# An antibody Fv against a helical site on a putative Se/S carrier protein

A helical surface that mixes charged side chains with small hydrophobic patches poses a chemical problem: a binder must cover the nonpolar atoms while replacing the water it strips from the polar ones. The target here is the putative Se/S carrier protein-like domain-containing protein of *Cryptobacterium curtum*, possibly a single domain of it. All structures, and the effect of each sequence change, are inferred by computation rather than measured.

Target sequence: MSSAGSALHKEHLIVPFDSTTDALALQACAQRYGLVGRLIPIPRTLSAGCGMAWKEPVAHRSLLEATLAAENLEHSAIVQMRLR

Starting Fv: VH: QVQLQQSDAELVKPGASVKISCKASGYTSIPYMMHWVKQKPEQGLEWIGYILTEDGETKYNEKFKGKATLTADKSSSTAYMQLNSLTSEDSAVYFCKMLPLDYWGQGTTLTVSS VL: DIVMTQSQKFMSTSLGNRVSVTCKASQNIISSVAWFQQKPGQSPKTLIYSATKRFSGVPDRFTGSGSGTDFTLTINNVQSEDLAEYFCQQDYQPPETFGGGTKLEIK

Predicted starting complex, target first:
Amino acid sequence: MSSAGSALHKEHLIVPFDSTTDALALQACAQRYGLVGRLIPIPRTLSAGCGMAWKEPVAHRSLLEATLAAENLEHSAIVQMRLR
Amino acid sequence: QVQLQQSDAELVKPGASVKISCKASGYTSIPYMMHWVKQKPEQGLEWIGYILTEDGETKYNEKFKGKATLTADKSSSTAYMQLNSLTSEDSAVYFCKMLPLDYWGQGTTLTVSS
Amino acid sequence: DIVMTQSQKFMSTSLGNRVSVTCKASQNIISSVAWFQQKPGQSPKTLIYSATKRFSGVPDRFTGSGSGTDFTLTINNVQSEDLAEYFCQQDYQPPETFGGGTKLEIK
């Protein structure tokens, strides 16, 4: 059971990208699809390498998945994580 | 083909409220946002905000907070915008626009006249 | 707020010509630009989204280009039905904002 308000600011969906091009493409269309997140450095727990990931509130899973599919963006598996 | 049908033109007095509707037809399958845009005659376009029809989440242009209230009825595929405390500055054509599919409604003319 | 500037308010051309409508953003918005056509008394119609992607049913004589802060809508082989006002809009971040419009007249 998530705590009120606090859980939404801490639990996120993380979309790792290998390519800066795909990461920036998501940034460019995010508002159009109703996404409210932002790009972050990929968390080290997900990759030892460099790269960017998109951080989105967990409530937006369907929007995020629809966006990635509609824009044909290449990404690694979406992970749910608690982040600050 | 998706079509957005807006409610008829309104002529109202200052201080009243109106509720403009935008009914979507030919579309049911993916999440979408209904955006609302204001255009005064021979003027530019102003973004009012959107509602995400899946869960009712809204985002407003700060300029229209308190003036506009966005709602949606998912079962009838209809989005609504209520405008409160009307003044002559609210006289405009109001459009709904569906994203990500980029269809526009035909516009609803609101005239606020004393 | 991100300001979208269309520096030319009016443009005039002849049938068959090529015209370019420009739009400048006050900050980098990557490719988050849409272009609309509006004829008198009508609702806007989307021509281009994401700076370069043509909306379904839009003739291929309409093309969008640019990224960052400078964007262009190009109309090749201008037709009489292209008499309209053209607006750019950023959808990079709220509040979404529109350019002031460019009216295209055809001699």

Numbering is sequential along each chain. The prefixes H: and L: mark the binder's heavy and light chains, and unprefixed residues belong to the target. Each mutant is built on and compared with the reference, the best design so far.

## The light-chain loops over Ala28

In H:Y50I/L:I30F/L:S32R, the original H:Tyr50 grazes Gln31 and Gly34, L:Ile30 rests on Gln27 and Ala28, and L:Ser32 hydrogen-bonds to the Ala28 backbone. Predicted binding moves sharply downward. No reliable complex emerges; two enlarged CDR-L1 side chains may crowd the helix, although no replacement can be singled out.

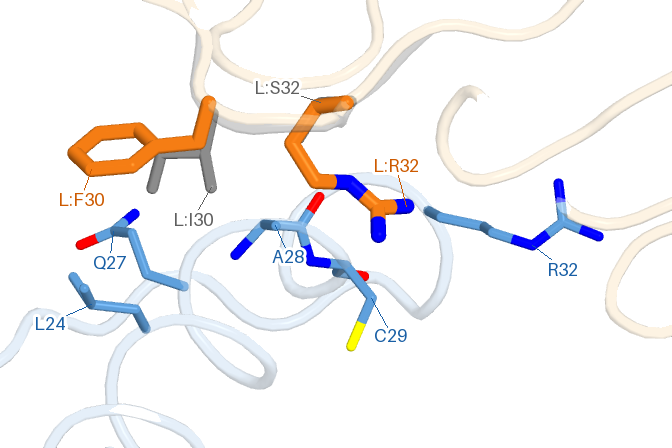
L:S32R and L:I30F, overlaid on the reference pose near Gln27, Ala28 and Arg32, with old side chains gray, new ones orange and target residues blue. Throughout, dashed lines are the polar contacts of just the one model drawn; the text follows the consensus of the predictions, so the two can differ.

L:S32H/L:D91G/L:P94S changes the same serine and two CDR-L3 residues: L:Asp91, which brushes Gln31 and Arg32, and L:Pro94, which lies against Gln31. The mutant looks like a long step backward in predicted binding. Its placement is uncertain, perhaps because histidine is too bulky or because glycine and serine loosen the loop.

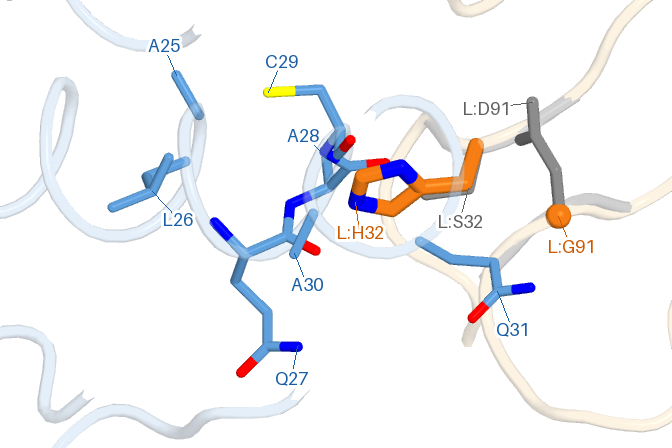
L:S32H and L:D91G, overlaid on the reference pose beside Gln27, Ala28 and Gln31.

L:S31T/L:S32G alters L:Ser31, which only skims Ala28, and removes the L:Ser32 hydroxyl. The model reads this as a gain for binding, and the mutant becomes the reference. Both new residues contact Ala28 only lightly, and several contacts are lost, including hydrogen bonds to Ser62 and the Arg32 backbone. In exchange, H:Tyr50 covers Gly34, H:Lys59 bonds to Gln31 and L:Ser50 bonds to Glu71. Glycine may let the Fv settle differently, though it is not tested alone.

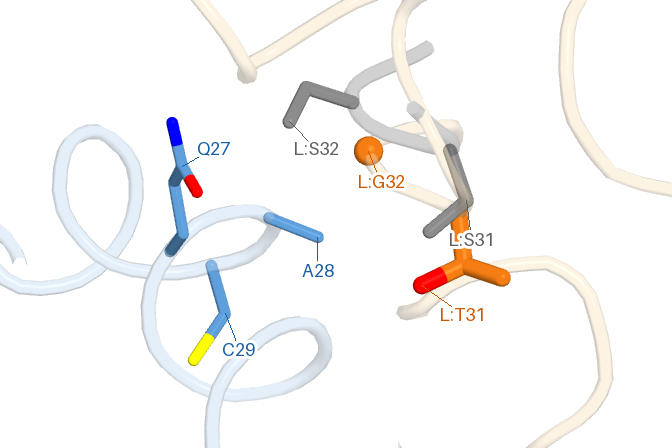
L:S32G and L:S31T beside Gln27, Ala28 and Cys29.

## The helix end at Arg32 and Tyr33

H:M33T shortens a CDR-H1 methionine that lies on Tyr33 and Gly34. Its computed effect on binding is favorable, and it is carried into the reference. Threonine still packs on Tyr33 and adds a hydrogen bond to its backbone, while H:His35 bonds to the Arg32 backbone and H:Leu99 meets Tyr33. Helix ends expose unpaired carbonyls, which probably explains why a short hydroxyl side chain suits this spot.

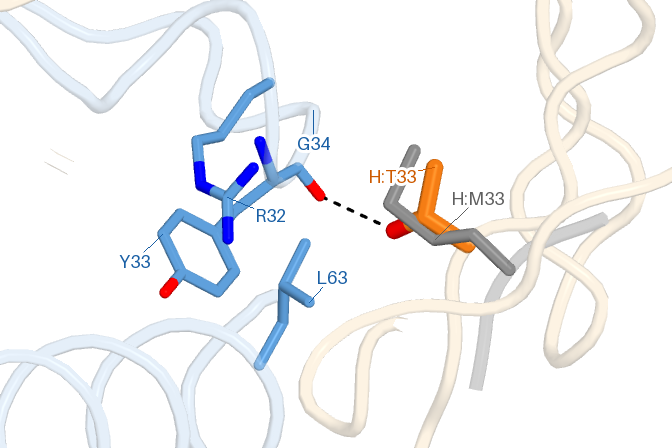
H:M33T beside Arg32, Tyr33 and Gly34.

H:T33I/L:Y49L replaces that threonine and the framework residue L:Tyr49, which packs on Arg32 and Glu71 and bonds to the Ala70 backbone. Predicted affinity declines from the reference. Isoleucine keeps only the Tyr33 packing and leucine only the Arg32 packing, and the H:Lys59 bond to Gln31 disappears. Either lost hydroxyl could be responsible.

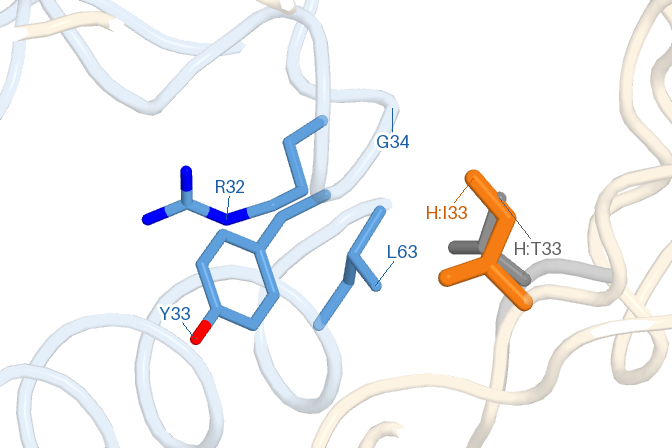
H:T33I beside Arg32, Tyr33 and Gly34.

H:E57N/L:T31F/L:S50V changes H:Glu57, bonded to His60, L:Thr31, which grazes Ala25 and Ala28, and L:Ser50, bonded to Glu71. Modelled binding deteriorates greatly. No dependable pose is found, plausibly because two polar contacts are disturbed while a ring is added beside the helix.

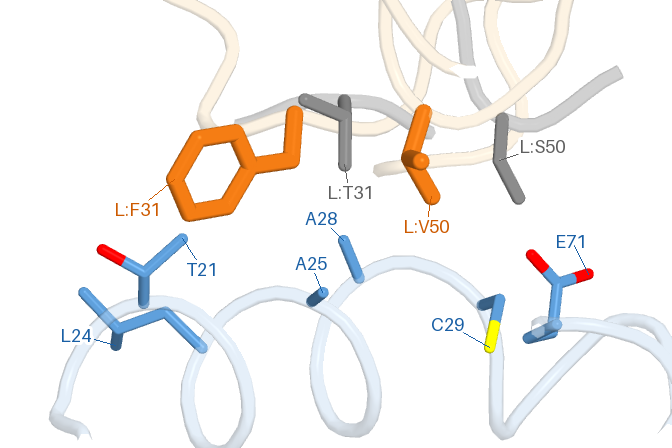
L:T31F and L:S50V near Ala25, Ala28 and Glu71.

In H:P31K/L:D91L, the proline packs on Ser62, and the aspartate by now holds Arg32 through a salt bridge, packing and a backbone hydrogen bond. Per the model, binding falls steeply. Lysine reaches the Ala59 backbone and Leu63, but leucine hardly engages Arg32, and the H:Thr33 and H:Lys59 hydrogen bonds are lost. Depriving the arginine of a countercharge is a likely cost.

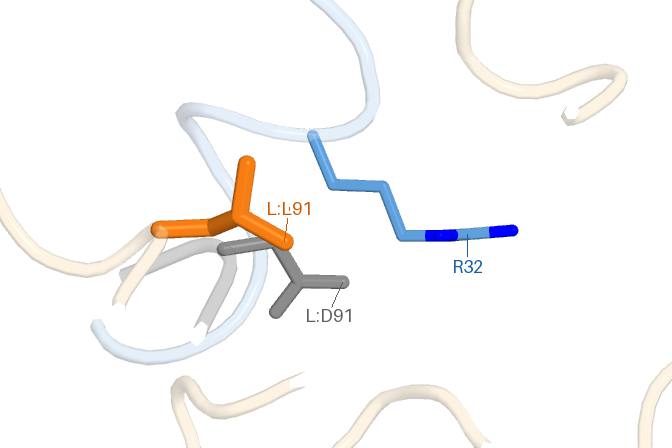
L:D91L beside Arg32.

H:T33A/L:I29L/L:G32D removes the threonine that binds Tyr33 and changes two CDR-L1 residues that merely brush Ala28. The predicted result is a major setback. No credible complex forms. Alanine cannot supply the hydroxyl, and aspartate may be crowded at L:32, as arginine and histidine may be.

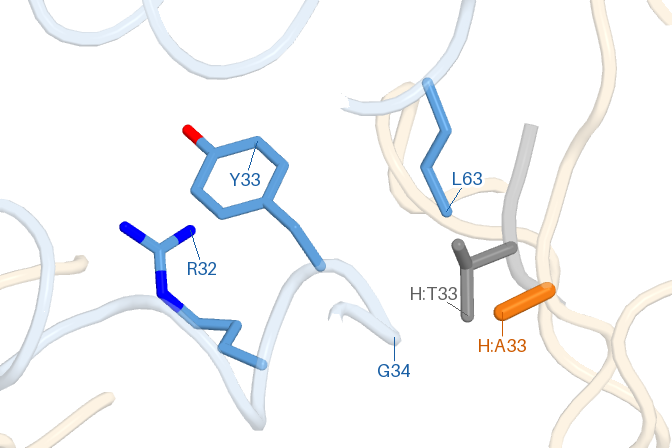
H:T33A beside Arg32, Tyr33 and Gly34.

## The nonpolar patch around Leu24 and Ala28

L:I30L moves the branch point of a side chain resting on Leu24 and Ala28. The model treats it as a non-event for binding, and the reference stands. Leucine packs on Gln27 and Ala28 instead, suggesting that either aliphatic shape serves.

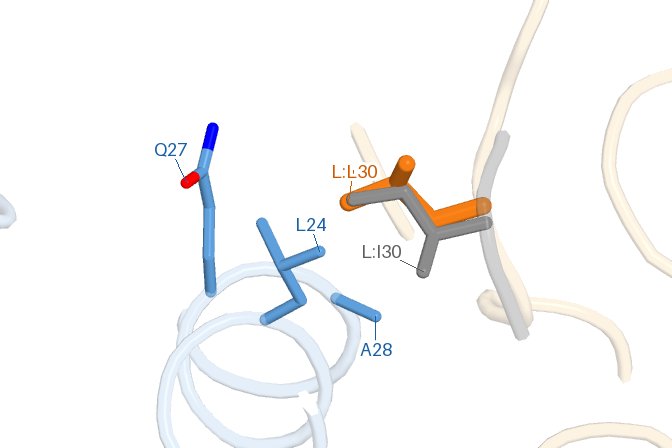
L:I30L beside Leu24, Gln27 and Ala28.

L:Y92F removes the hydroxyl from a ring that lies on Ala28. The computed effect is essentially null, so tyrosine stays. Phenylalanine preserves the packing, and although H:Lys59 loses its bond to Gln31, the hydroxyl appears dispensable.

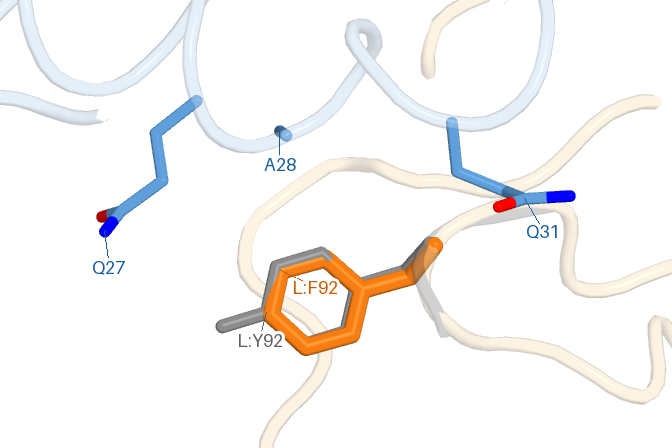
L:Y92F beside Gln27, Ala28 and Gln31.

## The polar contacts to Arg32 and Glu71

H:H35D puts a carboxylate in place of the histidine that packs on Arg32 and bonds to its backbone. Predicted affinity declines severely. Aspartate makes no persistent target contact, and H:Thr33 and H:Leu99 lose their packing on Tyr33. An acid near an arginine seems attractive, but this position probably needs a donor for the backbone carbonyl, a role that a carboxylate cannot fill.

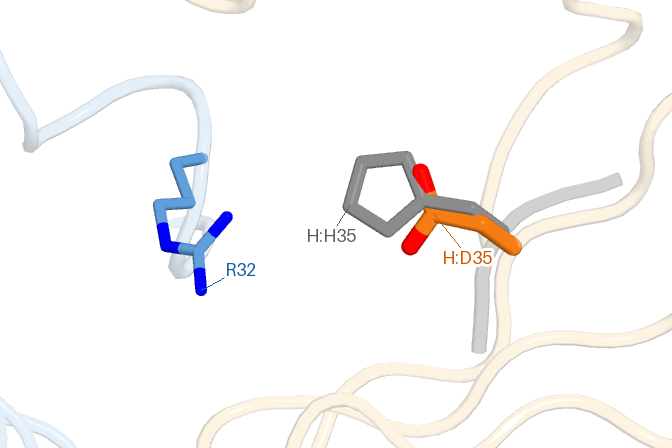
H:H35D beside Arg32.

H:E57Y/L:S50F substitutes aromatic rings for the hydrogen-bond partners of His60 and Glu71. Modelled binding deteriorates markedly. Tyrosine packs on Val36 and His60, and phenylalanine on Cys29, Arg32, Tyr33 and Glu71, yet both original bonds vanish, as do the backbone bonds from H:Thr33 and H:His35. The added bulk may push the Fv off the helix end.

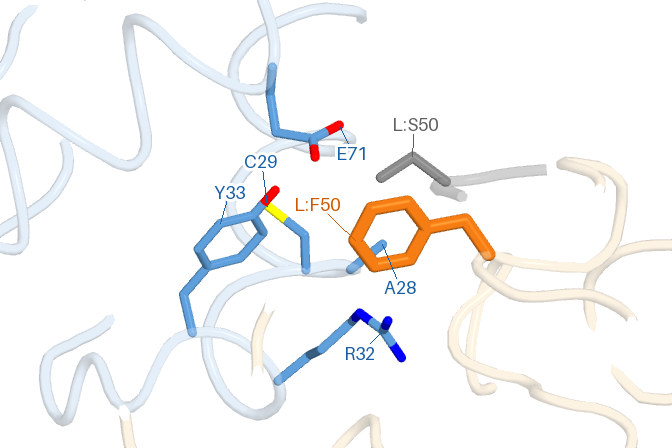
L:S50F among Cys29, Arg32, Tyr33 and Glu71.

H:H35W/H:D102M/L:Y49V changes three neighbors of Arg32: its backbone partner H:His35, its salt-bridge partner H:Asp102, and L:Tyr49, which also contacts Ala70 and Glu71. Predicted binding drops far below the reference. The pose is unresolved, consistent with dismantling the arginine's polar surroundings, although the individual contributions are unknown.

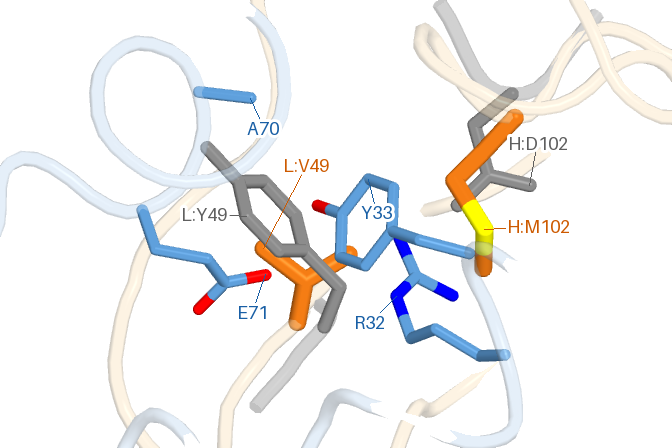
L:Y49V and H:D102M, overlaid on the reference pose near Arg32, Ala70 and Glu71.

L:S50I/L:K53G replaces two CDR-L2 residues that hydrogen-bond to Glu71, the lysine through the target's backbone. In the model this is a large step backward. No trustworthy placement results, perhaps because the glutamate loses a donor and a nearby positive charge together.

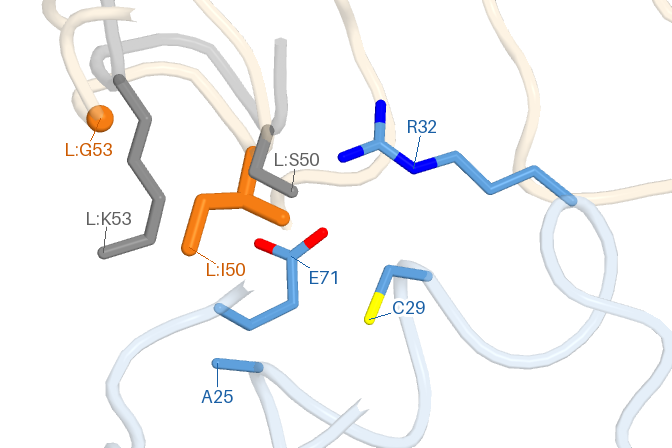
L:S50I and L:K53G near Arg32 and Glu71.

## The flanks at Gln31 and His60

L:Y92V exchanges the ring on Ala28 for a small branched side chain. The prediction is a loss for binding. Valine still touches Ala28 and L:Asp91 gains a backbone bond to Gln31, but H:Glu57 and H:Lys59 lose their hydrogen bonds and L:Tyr49 leaves Arg32. Since phenylalanine is tolerated, the ring probably helps set the Fv's orientation.

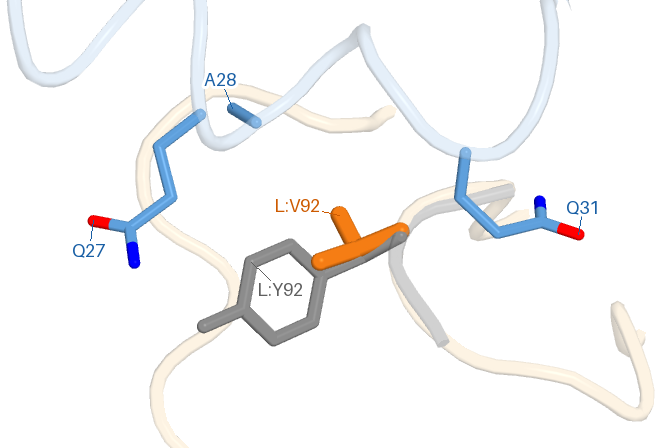
L:Y92V beside Gln27, Ala28 and Gln31.

H:T33I/H:K59L replaces the donors to the Tyr33 backbone and to Gln31. Its computed effect is unfavorable. Isoleucine again packs without hydrogen bonding, and leucine scarcely reaches Gln31. Both mutants containing H:Ile33 fare worse, which points to the threonine hydroxyl without isolating it.

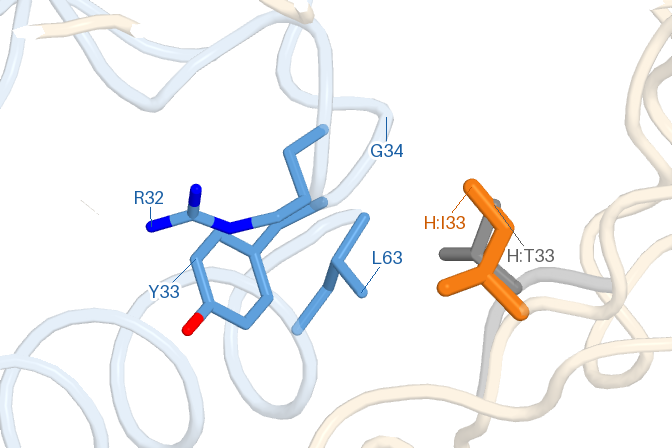
H:T33I beside Arg32, Tyr33 and Gly34.

H:D55N/H:L99I/L:P94A changes an aspartate at the fringe of His60, the CDR-H3 leucine on Arg32 and Tyr33, and the proline on Gln31. Predicted affinity improves, and this mutant becomes the reference. Asparagine and isoleucine keep their predecessors' contacts, while alanine only grazes Gln31. The H:Thr33 bond shifts to the Arg32 backbone, H:Glu57 packs on His60 and L:Lys53 forms a salt bridge with Glu71, although L:Tyr49 releases Arg32 and Ala70. These contacts do not reveal which replacement helps.

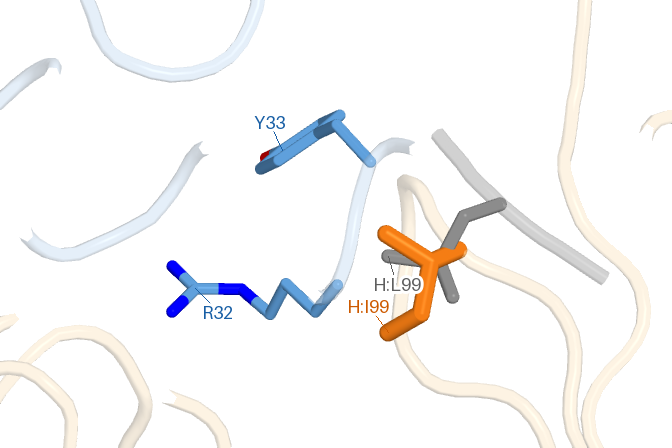
H:L99I beside Arg32 and Tyr33.

## The interface as a whole

The best design carries H:M33T/H:D55N/H:L99I/L:S31T/L:S32G/L:P94A. It is predicted to bind far better than the starting Fv, with a confidently modelled interface.

Final Fv: VH: QVQLQQSDAELVKPGASVKISCKASGYTSIPYTMHWVKQKPEQGLEWIGYILTENGETKYNEKFKGKATLTADKSSSTAYMQLNSLTSEDSAVYFCKMIPLDYWGQGTTLTVSS VL: DIVMTQSQKFMSTSLGNRVSVTCKASQNIITGVAWFQQKPGQSPKTLIYSATKRFSGVPDRFTGSGSGTDFTLTINNVQSEDLAEYFCQQDYQAPETFGGGTKLEIK

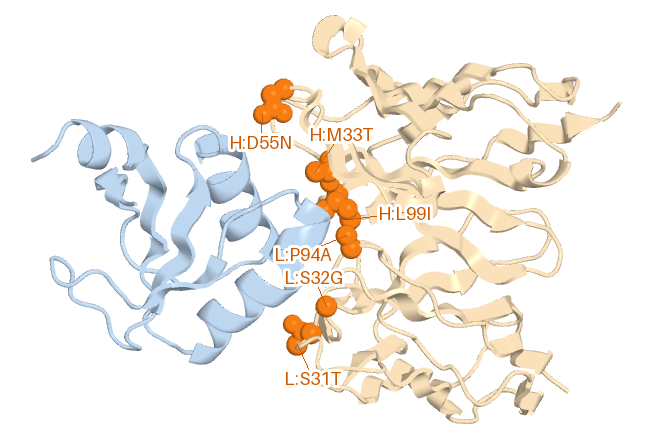
The final complex, with the target pale blue, the binder pale orange and side chains that differ from the start as orange spheres.

The predictions favor a binder organized around Arg32 and Tyr33. Compact donors, H:Thr33 and H:His35, meet the backbone there, an acid at L:91 pairs with the arginine, and H:Ile99 and H:Pro100 supply nonpolar packing. Around this center they favor a small hydroxyl at L:50 and a lysine at L:53 for Glu71, with polar partners for Gln31 (H:Lys59, L:Glu96) and His60 (H:Glu57). The Ala28 patch suits isoleucine or leucine at L:30, an aromatic ring at L:92 and, apparently, glycine at L:32.

The predictions disfavor an acid at H:35 and a small aliphatic residue at L:92. On the weaker evidence of combined replacements, they also argue against bulk at L:32 and against trading hydrogen bonds or salt bridges for hydrophobic contact.